# Mutating an antibody Fv against a Bdellovibrionales HPt domain-containing protein

The target, an HPt domain-containing protein from Bdellovibrionales (possibly one domain of it): MSLDDLLKQLQKEYLEEIPSRIEGIQSHVDAKNMDALKEDFHKMKGTGKTYGIPEITELGEKMESLFLACPAQGLSRVNEALAILSRIHDSRTQGQAYMIHEDSRFMEIQKAS

The starting Fv: VH: EVQLQQSGAELVKPGASVKLSCTASGFTFTTYFMHWVKQRPEQGLEWIGRIDPALGITKYDPKFQGKATITADTSSNSAYLQLSSLTSEDTAVYYCSRDESFNKLGYWGQGTLVTVSA VL: DIQMTQSPSSLSASLGGKVTITCKASQDISKGLAWYQHKPGKGPRLLIHYASRLQPGIPSRFSGSGSGRDYSFSISNLEPEDIATYYCLQYRSGTTFGGGTKLEIK

Predicted starting complex, target first:
């Protein structure tokens, strides 16, 4: 297995974990666990670019910033973040980067952050 | 309160087209994907497809490619399902549903009966 | 495409009893599975997501379990309002319903 093949396999496995990450985030929303939600997006910030999905890092960074500044504002935007994450998953599963800056939900998250 | 209000029953002839509507209220329409689901008499539920209203991007089950067209109008908070070249196989109740996250269909419209009859 | 095999297709049970419905996926769906209740004249109602997590407001007599390809749904202490058709839905890869289970209470 070449290094390129290994990296592609690791990205595929990262993408396959996205549904589980979404279920985890929903559980933390239900519990109103703001610290766990901040950590969820911190992990996305820290891993997205490493696995070749920089749009996940951008989403994680902006959402983490909301939770750091105002947890209630972070919580109010989680559903938009989950919709964006679903779009990223769709695009990357088809081998295409998601144009996150064309997503109006992301623009609203940026304005709030 | 989240509501999805669907258009009324349709009686149509084979070969025609029909366009069904689903009007959303009680939430920000562009935040959530909207899905369409078919239920034939005495049959189960079949997923047709979905739309991301923020971007107008759709995804379909392969069985409905060429049969179904899903659109959305953000100015009226409405999603639409158009069915073309109708046959008796298209006689069914059609539901719209809101995607809570990653294809979890949490809120549903009341359904629209389409009857295809000569 | 992932196929879902739901069993049984119909079922009769007594008030106060317990029923179990199963869904088997054609491949691993890693708990990406939901259970719905459907009554005539209404849209389906989401009961359970992620195989075992109850939706807010759903009574605890509804339960789900499973992993991999094999999933179960149970209703205990059956009530008259539980007369419905029940569906699983996999949402791990695409979106596929099971064939449904029509529950009657005698």
């Amino acid at each position: 297995m070449s290094l390129d093949d290994l990296l592609k396999q690791l990205q595929k496995e990262y993408l396959e974990e996205i549904p589980s990450r979404i279920e985890g985030i929903q559980s933390h929303v239900d519990a109103k666990n703001m610290d766990a939600l901040k950590e969820d997006f911190h992990k996305m910030k820290g891993t997205g670019k490493t696995y070749g999905i920089p749009e996940i890092t951008e989403l994680g960074e902006k959402m983490e910033s909301l939770f750091l500044a105002c947890p209630a504002q972070g919580l109010s935007r989680v559903n938009e973040a989950l919709a964006i994450l679903s779009r990223i998953h769709d695009s990357r599963t088809q081998g295409q980067a998601y144009m996150i800056h064309e997503d109006s939900r992301f623009m609203e998250i940026q304005k709030a952050s | 309160e989240v509501q999805l209000q669907q258009s009324g029953a349709e009686l149509v002839k084979p070969g025609a087209s029909v366009k069904l509507s689903c009007t959303a209220s009680g939430f920000t329409f562009t935040t959530y994907f909207m899905h369409w689901v078919k239920q034939r008499p005495e049959q189960g539920l079949e997923w047709i497809g979905r739309i991301d209203p923020a971007l107008g991007i759709t995804k379909y089950d392969p069985k409905f490619q060429g049969k179904a067209t899903i659109t959305a109008d953000t100015s009226s908070n409405s999603a639409y399902l158009q069915l073309s070249s109708l046959t008796s196989e298209d006689t069914a109740v059609y539901y719209c549903s809101r995607d809570e996250s990653f294809n979890k269909l949490g809120y549903w419209g009341q359904g629209t009966l389409v009857t295809v009859s000569a | 495409d992932i196929q879902m095999t739901q069993s049984p297709s119909s079922l009769s049970a007594s008030l106060g009893g317990k029923v179990t419905i199963t869904c088997k996926a054609s491949q691993d769906i890693s708990k990406g599975l939901a259970w719905y209740q459907h009554k005539p004249g209404k849209g389906p109602r989401l009961l359970i997501h992620y195989a075992s997590r109850l939706q807010p407001g759903i009574p605890s007599r509804f339960s789900g379990s499973g992993s991999g390809r094999d999933y179960s749904f149970s209703i205990s202490n059956l009530e008259p309002e539980d007369i419905a058709t029940y569906y699983c839905l996999q949402y791990r890869s695409g979106t596929t319903f099971g064939g449904g289970t029509k529950l009657e209470i005698k």

The site was mostly helical, spanning Glu16 to Ser27 and Asn79 to Asp90 of the target, with further residues between Tyr98 and Arg105. In the starting model, VH faced mainly the latter two stretches and VL the first, while CDR-H3 reached across both sides.

Numbering is sequential along each chain rather than by an antibody scheme. Antibody residues carry a VH or VL label, and unlabelled residues belong to the target. Each trial was compared with the parent, the best design at that point. All structures and binding effects were computed, and none was tested experimentally.

## Trial 1: VH F102V

VH F102V was predicted to impair binding severely. In the parent, this CDR-H3 phenylalanine lay against Pro19, Ile22, Ser86 and His89, bridging two helices. With valine, the Fv could not be placed reliably, perhaps because a small, branched side chain could not cover the same surface.

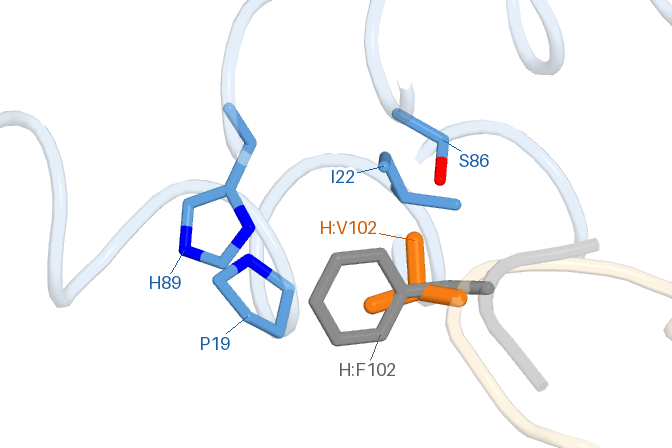
VH F102V beside Pro19, Ile22, Ser86 and His89, with the old side chain gray, the new one orange and target residues blue. The close-ups each come from a single predicted structure, whose polar contacts are dashed; the text follows the consensus of the predictions, so the two can differ.

## Trial 2: VH D52E

Predicted affinity was much lower with VH D52E. The CDR-H2 aspartate had rested against Arg87 and formed salt bridges with Arg87 and Arg105. Glutamate kept the charge but gave no dependable model of the complex, suggesting that the carboxylate's exact reach mattered.

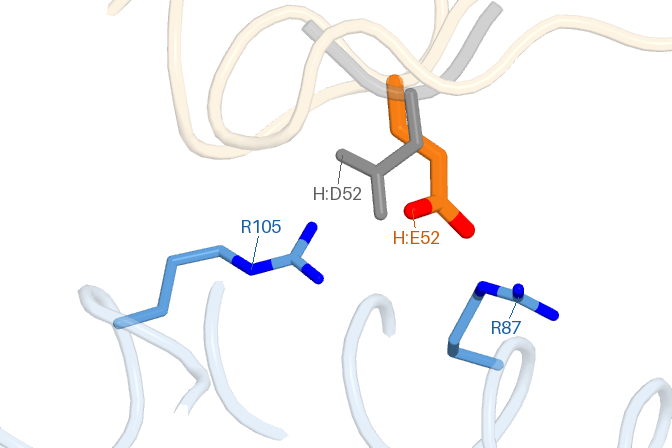
VH D52E with target Arg87 and Arg105.

## Trial 3: VH F33Y

VH F33Y was predicted to destabilize the complex greatly. The CDR-H1 phenylalanine had packed against Ser86 and Arg87. Tyrosine stayed against Arg87 and hydrogen-bonded to it and Asp90, but lost Ser86. VH Ile57 also came off Arg87, and VL Tyr91 lost its hydrogen bond to Glu23. Accommodating the hydroxyl may have cost more than its new bonds returned.

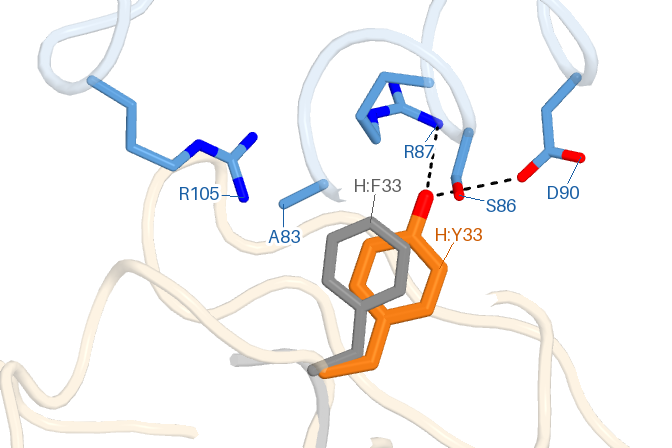
VH F33Y among target Ala83, Ser86, Arg87, Asp90 and Arg105.

## Trial 4: VH L55V

VH L55V left predicted affinity essentially unchanged, and the parent was kept. Leucine in CDR-H2 had leaned on Tyr98, whereas the shorter valine only grazed Tyr98 and Arg87. The leucine's packing apparently contributed little.

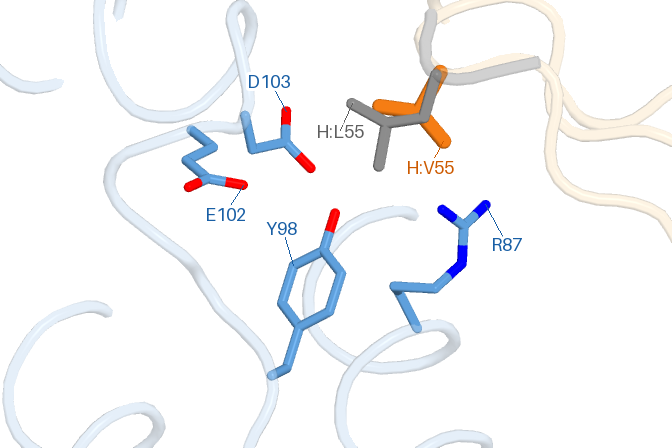
VH L55V near target Arg87, Tyr98, Glu102 and Asp103.

## Trial 5: VH K104D

VH K104D was predicted to diminish binding sharply. The CDR-H3 lysine had made a salt bridge with Glu23 and a hydrogen bond with Gln26. The variant had no well-defined binding mode, plausibly because aspartate brought a negative charge toward Glu23.

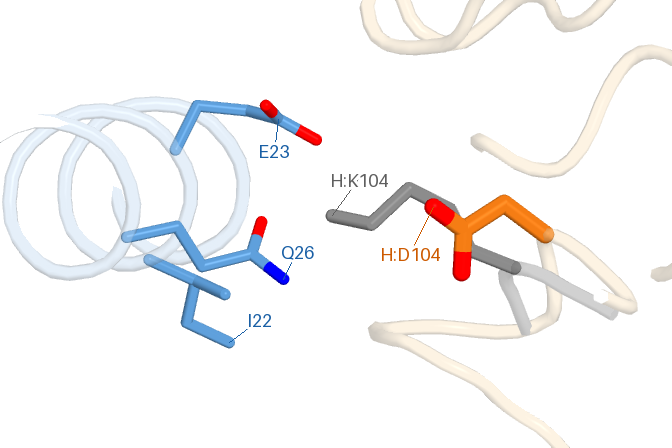
VH K104D overlaid on the parent's pose, with target Ile22, Glu23 and Gln26.

## Trial 6: VH L55Q

VH L55Q was predicted to improve binding and became the parent. Glutamine replaced leucine's packing against Tyr98 with hydrogen bonds to Tyr98 and Arg87, whose polar groups offered natural partners for an amide. Elsewhere, VL Tyr50 gained a hydrogen bond to Ser20, and VH Lys104 lost its salt bridge with Glu23, so the gain may not have been purely local.

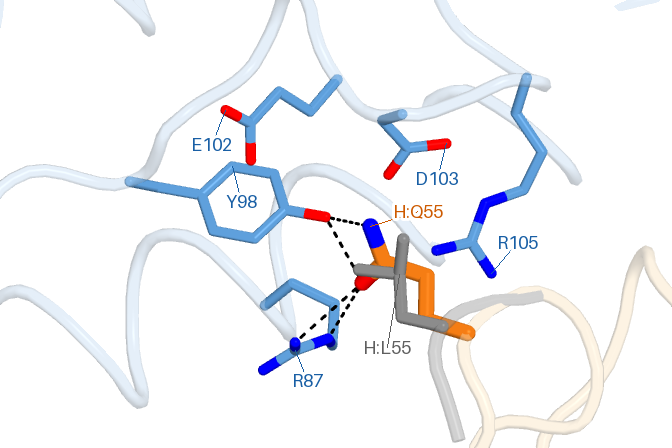
VH L55Q with target Arg87, Tyr98, Glu102, Asp103 and Arg105.

## Trial 7: VH Q55I

With VH Q55I, predicted affinity fell steeply. Isoleucine packed against Arg87 but could not replace glutamine's hydrogen bonds. VH Arg50 ended up close to the like-charged Arg87, and the VL Tyr50 bond to Ser20 disappeared. Since leucine and valine had performed alike, neither hydrophobicity nor branching readily explained so large a loss.

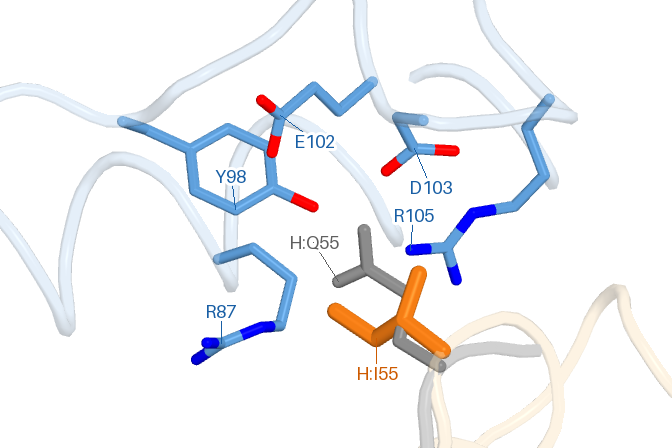
VH Q55I alongside target Arg87, Tyr98, Glu102, Asp103 and Arg105.

## Trial 8: VH Y32G

VH Y32G was predicted to destabilize the complex substantially. The CDR-H1 tyrosine had both packed against Asn79 and hydrogen-bonded to it. Glycine merely brushed Ala83, and neighbouring VH Thr31 also lost contact with Asn79. Removing the ring probably loosened this whole edge of the interface.

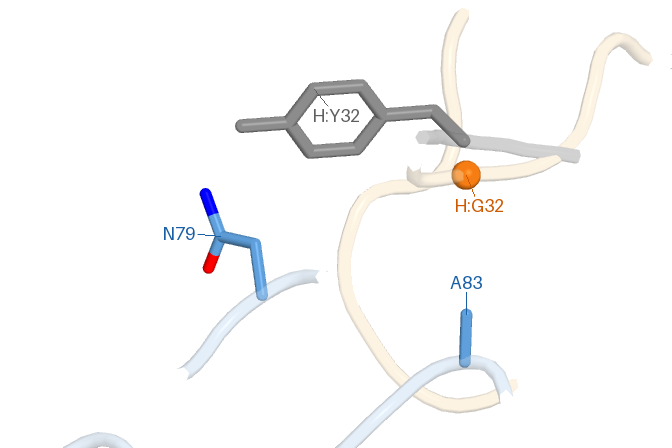
VH Y32G with target Asn79 and Ala83.

## Trial 9: VH F102I

VH F102I was predicted to impair binding heavily. Isoleucine still reached Pro19, Ile22, Ser86 and His89, and VH Ser101 gained contact with Ile22. However, VH Arg50 approached Arg87, and hydrogen bonds were lost from VL Tyr50 to Ser20 and from VL Arg53 to the Glu23 backbone. Together with the valine result, this suggested that a flat ring fitted better than a branched aliphatic group.

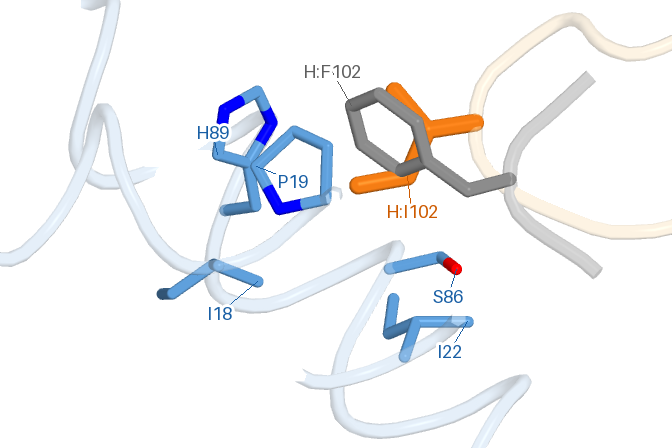
VH F102I among target Ile18, Pro19, Ile22, Ser86 and His89.

## Trial 10: VH D52N

Predicted affinity was far lower for VH D52N. Asparagine is close to aspartate in size but cannot form its salt bridges with Arg87 and Arg105, and no convincing complex emerged. Glutamate had changed the length and asparagine the charge, so the position appeared to depend on both.

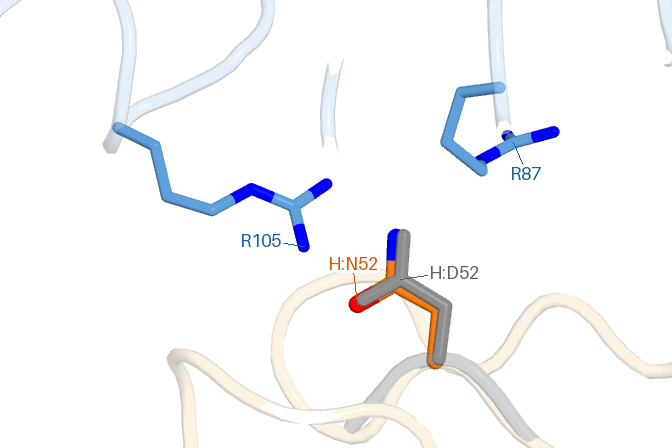
VH D52N superposed on the parent's pose, with target Arg87 and Arg105.

## Trial 11: VH I57D

VH I57D was predicted to stabilize the complex and was carried forward. Aspartate preserved this CDR-H2 position's packing against Arg87 and added a salt bridge to it. VL Arg92 gained contact with Pro19, while VL Tyr50 lost its bond to Ser20. VH Arg50 again lay close to Arg87, but the extra carboxylate may have offset that repulsion.

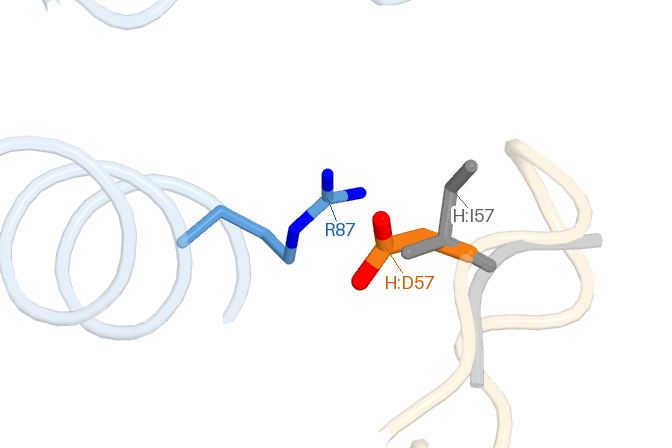
VH I57D with target Arg87.

## Trial 12: VH F102I

In the new parent, VH F102I was again predicted to diminish binding greatly. Isoleucine touched Pro19, Ile22, Ser86 and His89 just as phenylalanine had, this time with no changes elsewhere. The contacts alone did not explain the loss, which may have reflected how closely the ring matched the surface.

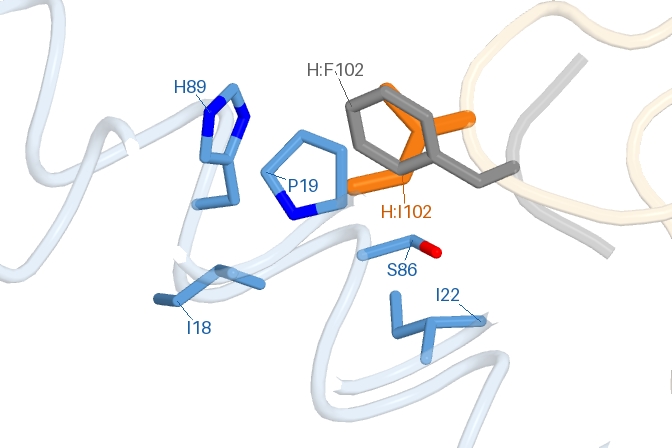
VH F102I beside target Ile18, Pro19, Ile22, Ser86 and His89.

## Trial 13: VL G32I

Predicted affinity was higher with VL G32I, which joined the parent. The CDR-L1 glycine had made no consistent contact, whereas isoleucine packed against Pro19, probably covering more of its nonpolar ring. VH Lys104 regained its salt bridge with Glu23. The gain came even though VL Arg92 lost its packing against Pro19 and its hydrogen bond to the Glu16 backbone.

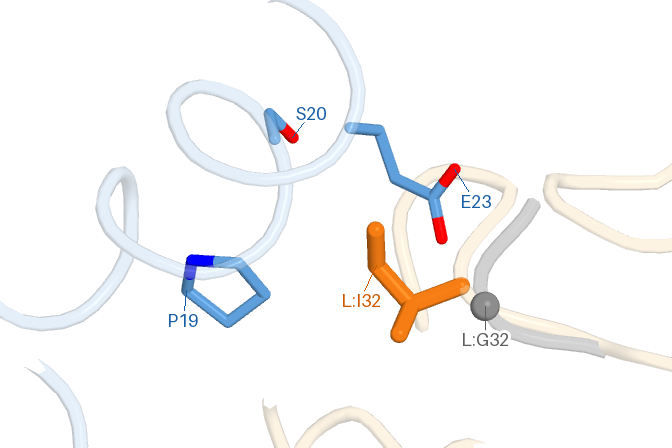
VL G32I near target Pro19, Ser20 and Glu23.

## Trial 14: VH D52G

VH D52G was predicted to destabilize the complex severely. Glycine gave up the salt bridges with Arg87 and Arg105, keeping only marginal contact with Arg87. The disruption extended to CDR-H1, where VH Thr31 left Asn79 and VH Phe33 left Ala83 and Ser86. Even with VH Asp57 present, Asp52 of VH seemed necessary to seat this side of the Fv.

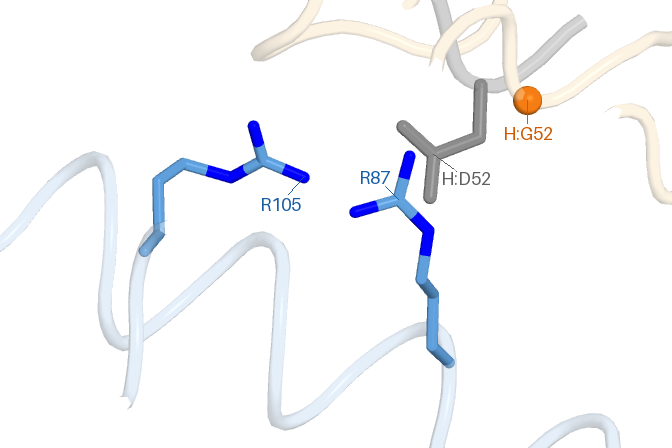
VH D52G with target Arg87 and Arg105.

## Trial 15: VL Y50N

VL Y50N made no appreciable difference to predicted binding and was not retained. Asparagine packed against Glu23, as the CDR-L2 tyrosine had. VL Arg53 traded its hydrogen bond to the Glu23 backbone for packing and hydrogen bonding with Ser27, and VL Arg92 recovered its bond to the Glu16 backbone. The ring appeared dispensable, perhaps because its neighbours could adjust.

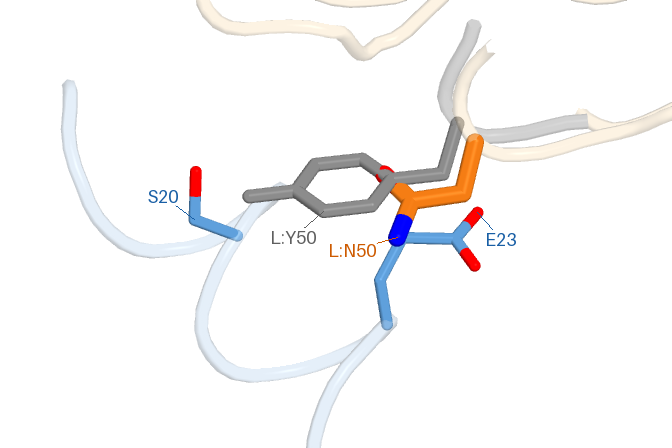
VL Y50N with target Ser20 and Glu23.

## Trial 16: VH Q55L

Predicted affinity stayed about level with the reversion VH Q55L, so glutamine remained. In this parent it had hydrogen-bonded to Arg87, Tyr98 and the Glu102 backbone, while leucine packed against Asp103 instead. Glutamine's earlier advantage thus seemed to depend on context, possibly mattering less once VH Asp57 also engaged Arg87.

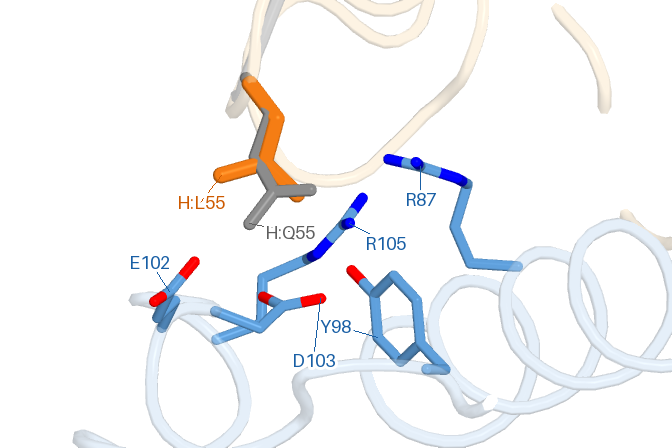
VH Q55L among target Arg87, Tyr98, Glu102, Asp103 and Arg105.

## Trial 17: VL R92W

VL R92W was predicted to be roughly neutral for binding, and the parent stood. The CDR-L3 arginine had by now only skimmed Glu16 and Pro19. Tryptophan lay against Glu16, but a large ring on a charged side chain at the rim apparently offered no net benefit.

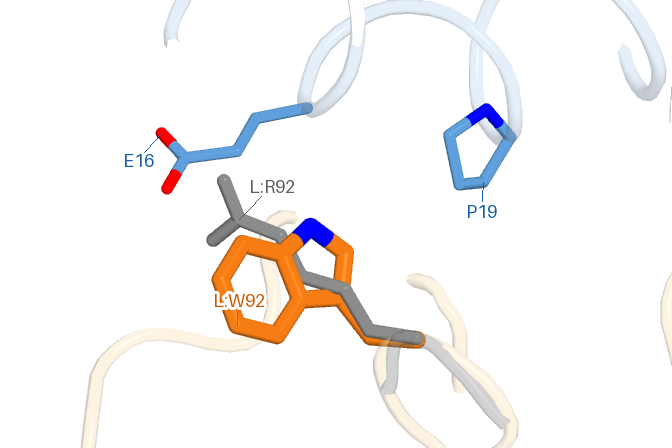
VL R92W with target Glu16 and Pro19.

## Trial 18: VL H49K

The predicted stability of the complex hardly moved with VL H49K, and histidine was kept. This framework residue had hydrogen-bonded to Glu23. Lysine bonded to Gln26 instead, as did the backbone of VH Glu100. Without a new salt bridge, the mutation seemed to amount to an even exchange of polar partners.

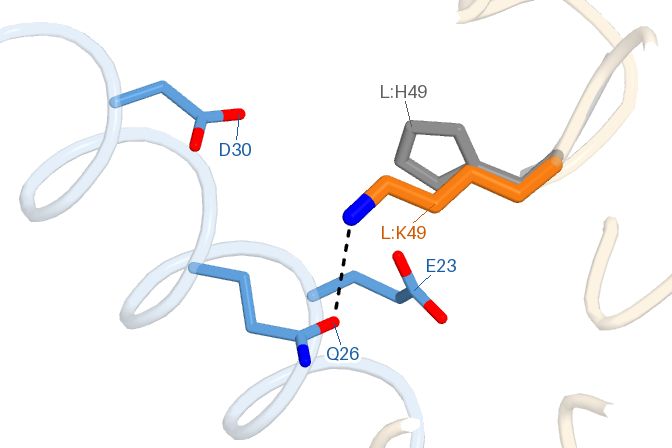
VL H49K near target Glu23, Gln26 and Asp30.

## The resulting Fv

The best design combined VH L55Q/I57D with VL G32I. Its predicted affinity was much higher than that of the starting Fv, and its interface was modelled with confidence.

Its sequence: VH: EVQLQQSGAELVKPGASVKLSCTASGFTFTTYFMHWVKQRPEQGLEWIGRIDPAQGDTKYDPKFQGKATITADTSSNSAYLQLSSLTSEDTAVYYCSRDESFNKLGYWGQGTLVTVSA VL: DIQMTQSPSSLSASLGGKVTITCKASQDISKILAWYQHKPGKGPRLLIHYASRLQPGIPSRFSGSGSGRDYSFSISNLEPEDIATYYCLQYRSGTTFGGGTKLEIK

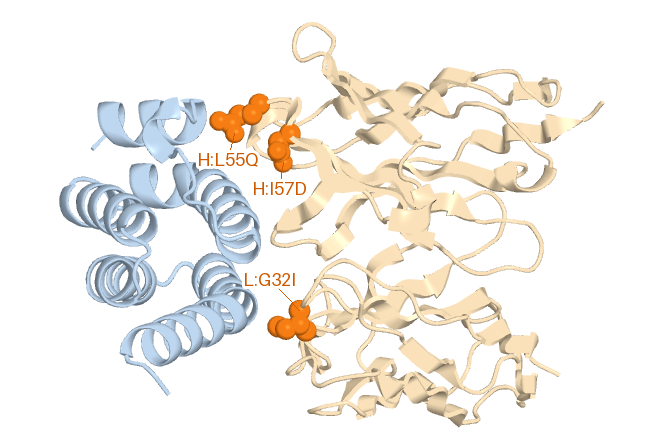
The whole final complex, with the target pale blue, the Fv pale orange and side chains that differ from the start shown as orange spheres.

## What the target wants from a binder

The predictions favored a short acidic side chain at VH 52, facing Arg87 and Arg105, and benefited from another aspartate at VH 57. VH Arg50 and Lys59 paired with nearby Asp90 in the final model, though neither was varied. Glutamine suited VH 55, although leucine matched it in the later background.

Aromatic side chains were preferred at VH 102, spanning Pro19, Ile22, Ser86 and His89, and in CDR-H1, with VH Phe33 against Ser86 and Arg87 and VH Tyr32 against Asn79. Isoleucine at VL 32 added useful nonpolar contact with Pro19. Glu23 was best met by lysine at VH 104, supported by surrounding VL hydrogen-bond donors. VL 49, 50 and 92 each tolerated the substitution tried, without a predicted gain.

The models argued against lengthening, neutralizing or removing the VH Asp52 side chain, replacing VH Phe102 with a branched aliphatic residue, and adding a hydroxyl to VH Phe33. They also disfavored glycine at VH 32, isoleucine at VH 55 and a negative charge at VH 104. Throughout, the predictions rewarded matching shape and charge more reliably than simply adding contacts.